An arginine on one of the target's strands marks the site, which runs past a pair of tryptophans to loops bearing proline and valine. The target is a CHRD domain-containing protein from Terriglobia, possibly a single domain of it, and the binder is an 89-residue helical minibinder.

Target sequence: MNKTKWEMACLRFAAALMLGLGVGWFGLPSLAQGGDTYKTRLSALPADAKTRPDLAGTGTVTATLSGTKLTVNGTFEGLKTNAVSAKLQNGIVAGVRGPAFADLTITKAMSGTITGSADLNPQQLQNLKKGGIYVQIYTEKPTDGTLWGWLQH

Starting design: SKEELLKALRERIEIVEKDESMTDYLYFIHYVIQLVEDVDDGLVSEDYVLENLDKLFEEYEKKIPKNKVKKKIKKQYKEVKKILEKYYQ

The predicted pose of the binder on its target:
């Protein structure tokens, strides 16, 4: 644990206490969604009777857009079988699965990391901004996909 | 409370998941749940969800067949929308 980050946070907090009114930036809009950064949780695909026993796991993904290049970094854990692949997929619309367009590198285990990048064409770029691009993790079971997450800006 | 919201949404999932004709809608409602969780993580605003949910459903609805399955899906969507409106307003 890095103590220096803790000390800097404490100093800023103490300085704000002096005026009681705070600084004049209380009303500044929060741009919590970074301009070129997209994030999502990874969670299980919808279960049915066949897939329910094998659907498990969670994860997170951060994707950074620079120009047309989307760079993906993430982690996952809690799978019931090993990961075999991860893909960027172009949803037909937000929430409706579509075709994969890029392979990502994934730790082929029950937990690990996801990394990769893709150059987006104009339709994919527009779809990303509408929340229509998702990451999907495939495992040994079920074979049609196990975790997914729709990149949010 | 958020726990009550997620419980209500998951109850809607339990109703839908038993009906194989509604599998595509099951994917849409799971996407909505991810949006709710993203609001909690500060990745998406509540206003964005409410302002865009009908537009998202309209785009989804264009993808489902025209028949009584579409009617069932619209009914279920209206219930989910009521739950979200109650929680976020």
């Amino acid at each position: 644990m890095n103590k220096t980050k803790w000390e800097m946070a404490c100093l800023r907090f103490a300085a704000a206490l002096m005026l009681g009114l705070g600084v004049g930036w209380f009303g500044l809009p929060s741009l919590a969604q970074g301009g070129d950064t997209y994030k999502t949780r990874l969670s299980a695909l919808p279960a049915d009777a066949k897939t329910r026993p094998d659907l498990a796991g969670t994860g997170t993904v951060t994707a950074t857009l620079s120009g047309t290049k989307l760079t993906v970094n993430g982690t996952f854990e809690g799978l019931k079988t090993n990961a075999v692949s991860a893909k960027l997929q172009n949803g037909i619309v937000a929430g409706v699965r579509g075709p994969a367009f890029a392979d990502l590198t994934i730790t082929k285990a029950m937990s690990g990391t996801i990394t990769g990048s893709a150059d987006l064409n104009p339709q994919q770029l527009q779809n990303l901004k509408k929340g229509g691009i998702y990451v999907q993790i495939y495992t040994e079971k079920p074979t049609d996909g196990t975790l997914w997450g729709w990149l949010q800006h | 409370s958020k726990e009550e919201l997620l419980k209500a949404l998951r109850e809607r999932i339990e109703i839908v998941e038993k009906d194989e004709s509604m599998t595509d809608y099951l994917y849409f409602i799971h996407y909505v749940i991810q949006l709710v969780e993203d609001v909690d993580d500060g990745l998406v605003s509540e206003d964005y969800v409410l302002e865009n949910l009908d537009k998202l459903f309209e785009e989804y609805e264009k993808k489902i067949p025209k028949n009584k399955v579409k009617k069932k899906i619209k009914k279920q969507y209206k219930e989910v929308k009521k739950i979200l409106e109650k929680y976020y307003q």

The binder's second helix makes most of the starting contacts, helped by the following loop and the first and third helices. All structures here are computer models, and every effect on binding is predicted by scoring them rather than measured.

The first round swaps D41Q in the second helix, where the binder's aspartate forms a salt bridge with target R41. The variant underperforms in silico, so the starting sequence remains the working design. Glutamine only grazes the arginine, which pairs with binder D38 instead, while binder Q34 loses hydrogen bonds to target S43 and the W148 backbone. That disturbance may matter more than the missing charge.

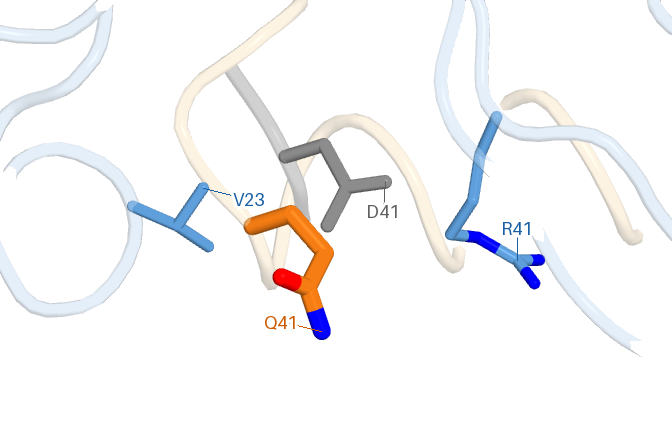
D41Q beside target R41, with the old side chain in gray, the new one in orange and target residues in blue. Here and below, any dashes link polar atoms that lie close in one sampled model; the text counts only contacts that most of the models share.

D38N, a turn earlier in the helix, replaces an aspartate in faint contact with target T40, R41 and Q152. It is predicted to bind far better and becomes the working design. The asparagine hydrogen bonds to T40 and the R41 backbone. Binder Y31 gains a bond to the target's G131 backbone and Q34 settles against target G149, although binder Y27 loses its bond to target R97. An amide can donate as well as accept hydrogen bonds, which probably suits this stretch of strand better than a carboxylate does.

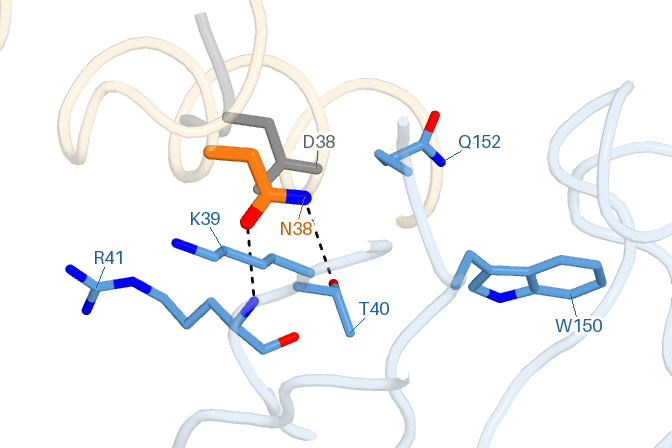
D38N with target K39, T40, R41, W150 and Q152.

Next, Y27A removes a second-helix ring lying against target P46, R97 and W148. The result is far inferior by the score. Alanine scarcely reaches P46, G95 and W148, and binder Y31 and L56 lose contacts too. The likely cost is the broad surface that tyrosine buries between the target's loops and its tryptophan.

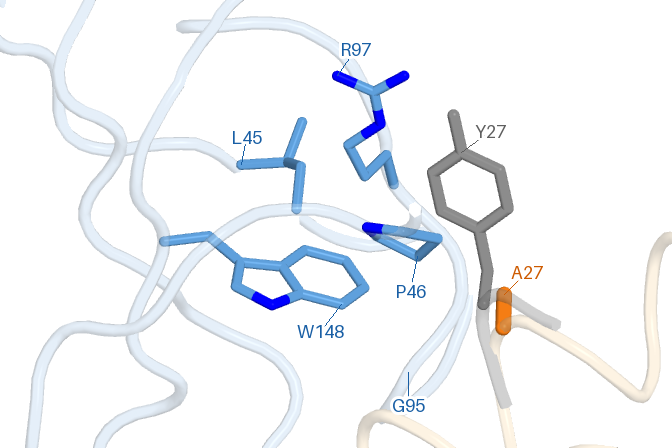
Y27A among target L45, P46, G95, R97 and W148.

V36A shortens a second-helix residue with no lasting target contact. Predicted binding is about the same, and the swap is not kept. Alanine also stays clear of the target. Binder Y31 loses its bond to target G131 and binder L56 leaves target A94, suggesting that both contacts are dispensable.

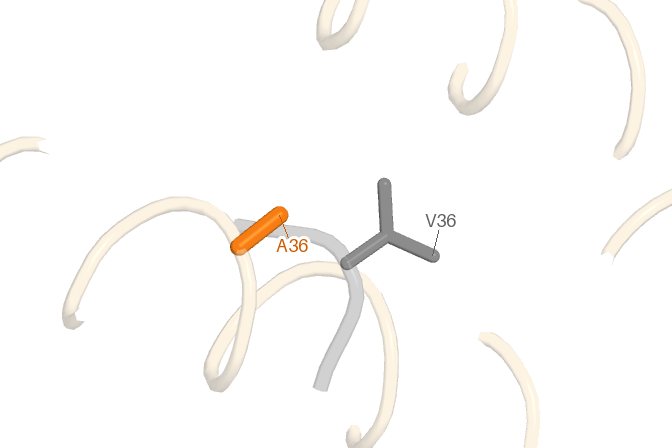
V36A, with no target residue near enough to draw.

The swap Q34F alters a mid-helix glutamine that hydrogen bonds to target S43 and the backbones of R41, W148 and W150, while resting on G149. It is expected to reduce affinity sharply. No reliable binding pose emerges, so new contacts cannot be assigned. Phenylalanine cannot make those hydrogen bonds and is probably too bulky for the space.

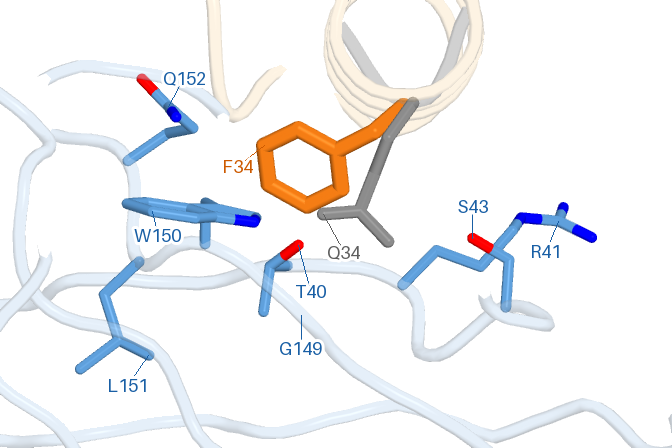
Q34F laid onto the earlier design's pose, near target R41, S43, G149 and W150.

In the loop after the second helix, V44A trims a valine that leans on target Q152. This variant is predicted to bind worse. Alanine still touches Q152, but the pose shifts: binder Y48 reaches target G131 and Q152, binder E37 pairs with target R41, and binder E59 leaves target V93. The branched valine may help hold the binder in register.

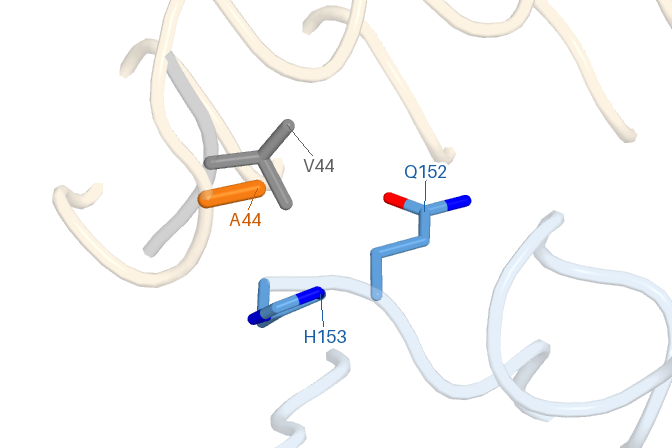
V44A near target Q152 and H153, with the old binder laid onto the new pose.

L35Y changes a second-helix leucine that also rests against target Q152. It outperforms the working design in silico and is carried forward alongside D38N. Tyrosine keeps the contact, binder Y31 joins it, and binder N38 now hydrogen bonds to Q152. Binder E37 forms a salt bridge with target R41, while contacts with target V93 and A94 are lost. The ring plausibly gives Q152 a flat surface to lie on and positions it for N38.

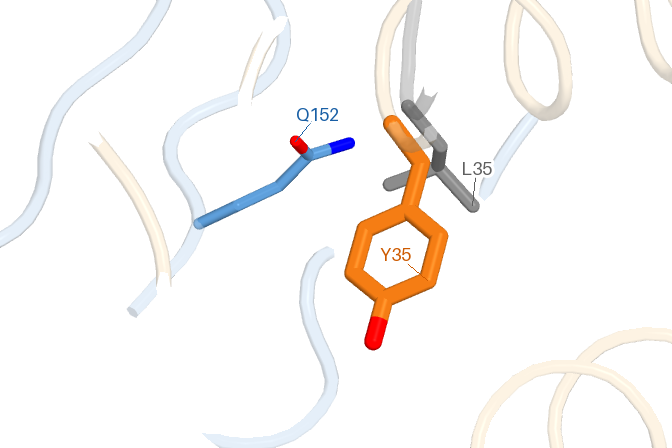
L35Y next to target Q152.

The following round tests D24L, early in the second helix, where aspartate has no persistent target partner. The variant is inferior by the score. Leucine merely brushes target V96, and although binder L43 reaches target T60, binder L26 and Y27 lose their packing on target P46 and R97, respectively. Aspartate often stabilizes the start of a helix, so replacing it may unsettle these neighbors.

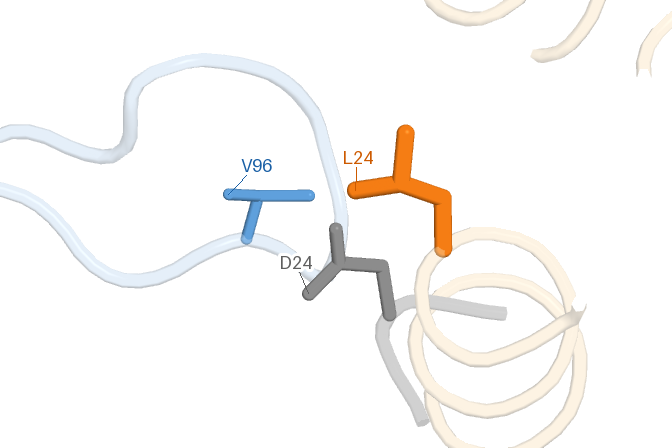
D24L near target V96.

E37W exchanges the second-helix glutamate paired with target R41 for tryptophan. Binding is predicted to be much worse. The indole lies on target R41 and S43, the salt bridge is gone, and binder Q34 loses its hold on the R41 backbone and G149. Crowding of that glutamine's network probably compounds the loss of charge.

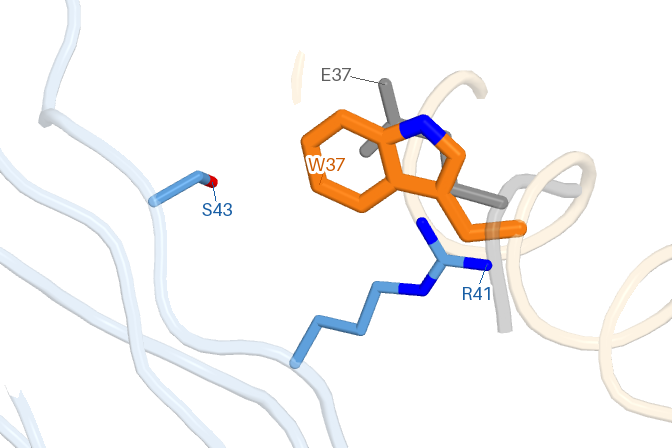
E37W against target R41 and S43.

With H30Y, the edited residue is a second-helix histidine in contact with target P46. The swap underperforms in silico by a wide margin. Tyrosine touches the same proline and no other contact changes, so the contacts do not explain the drop.

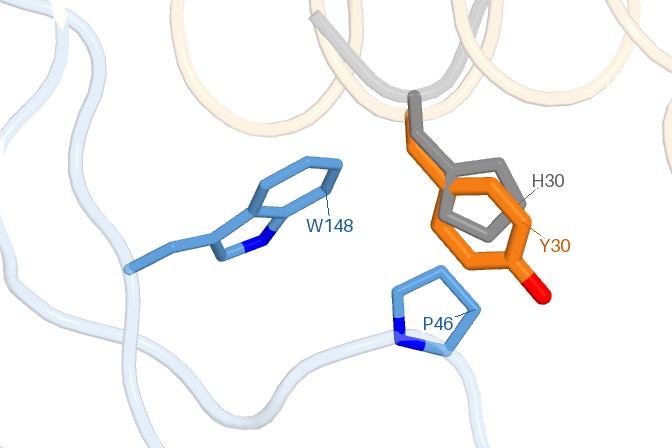
H30Y near target P46 and W148, with the old binder laid onto the new pose.

Q89G removes the binder's C-terminal side chain, which makes no regular contact with the target. Expected affinity is essentially unchanged, and the working design stands. Glycine makes no contact either. Binder F28 and L56 meet target A94, binder E59 pairs with target K130, and binder Y31 leaves target Q152, perhaps through variation among the models.

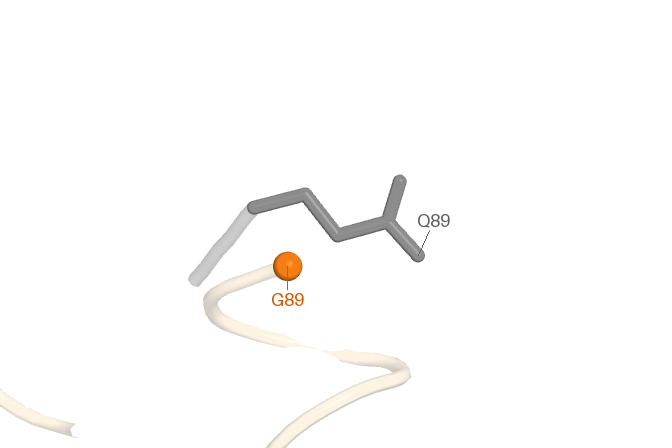
Q89G, with no target residue in drawing range.

Back in the second helix, L26F enlarges a leucine that sits against target P46. The variant is comparable by the score and is not adopted. Phenylalanine keeps the proline contact, while the binder's third helix rearranges its packing on target I92 and V93. Either hydrophobic side chain appears sufficient here.

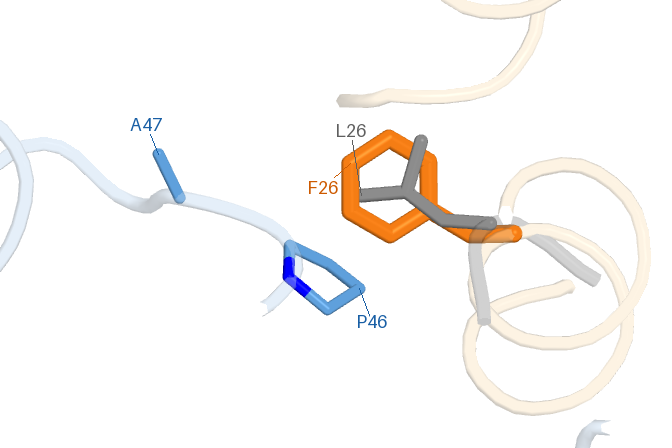
L26F beside target P46 and A47.

D41A returns to the binder aspartate that bridges to target R41, now with N38 and Y35 present. It is predicted to bind about as well, and the working design keeps its aspartate. Alanine hardly touches the arginine, and binder Y27 regains its hydrogen bond to target R97. The bridge seems expendable, possibly because binder E37 now engages R41. The earlier D41Q penalty may therefore reflect glutamine itself or the different background.

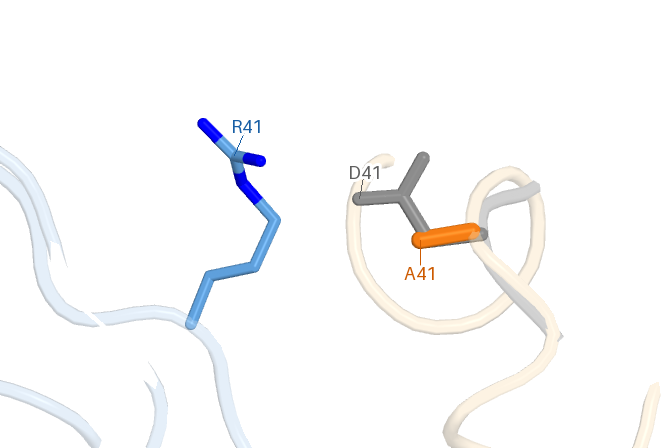
D41A beside target R41.

E3Y replaces a first-helix glutamate that lacks any stable target contact. The variant performs on a par in silico and is set aside. Tyrosine finds no partner, as expected away from the interface, and binder Y31 slips off target Q152 without evident cost.

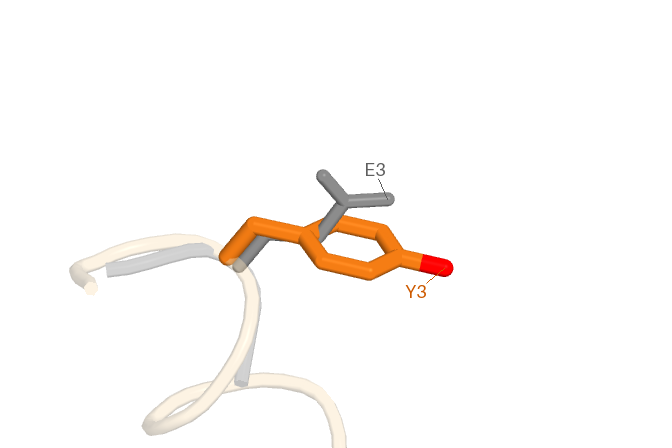
E3Y, with no target residue close enough to show.

L43F alters the binder's loop leucine, which covers target K39 and T40. The score shows no clear difference, so leucine stays. Phenylalanine keeps both contacts and extends to target T60, and binder Y60 meets target V93. Meanwhile binder Y31, E37 and V44 lose their contacts with target Q152, R41 and H153, respectively. Gains and losses may simply cancel.

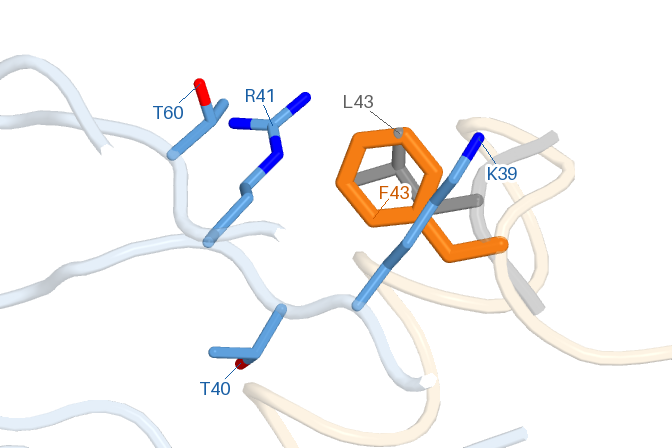
L43F with target K39, T40, R41 and T60.

The best design overall carries D38N and L35Y. It is predicted to bind far better than the start, with a confidently modelled interface.

Final design: SKEELLKALRERIEIVEKDESMTDYLYFIHYVIQYVENVDDGLVSEDYVLENLDKLFEEYEKKIPKNKVKKKIKKQYKEVKKILEKYYQ

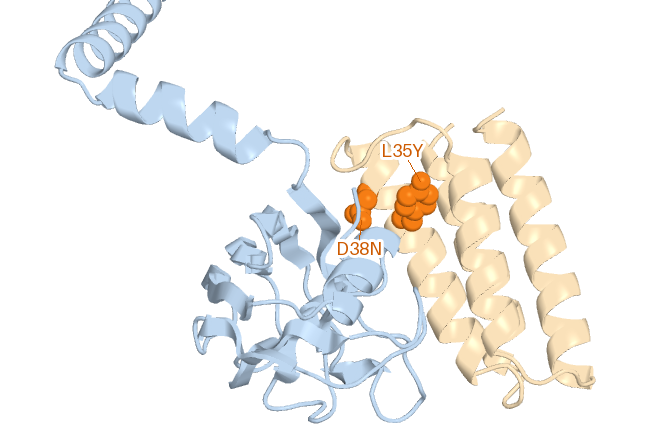
The final complex, with the target in pale blue, the binder in pale orange and the side chains that differ from the start as orange spheres.

For this target, the predictions favor a helix that presents amides to the strands. Binder Q34 bonds to target S43 and the backbones of R41, W148 and W150, and binder N38 to target T40, Q152 and the R41 backbone. Around these, the models favor Y27 against target P46, R97 and W148, H30 against P46, and Y35 and V44 against Q152. Binder Y31 covers target A94, G95 and W150, although it was never varied. Target R41 appears well served by a nearby acid such as binder E37, while binder position 41 tolerates alanine once N38 and Y35 are present. Positions 26 and 43 accept leucine or phenylalanine, and the swaps at 3, 36 and 89 make little difference. The predictions disfavor aspartate at 38, phenylalanine at 34, tryptophan at 37, tyrosine at 30, alanine at 27 or 44, leucine at 24 and, in the starting background, glutamine at 41.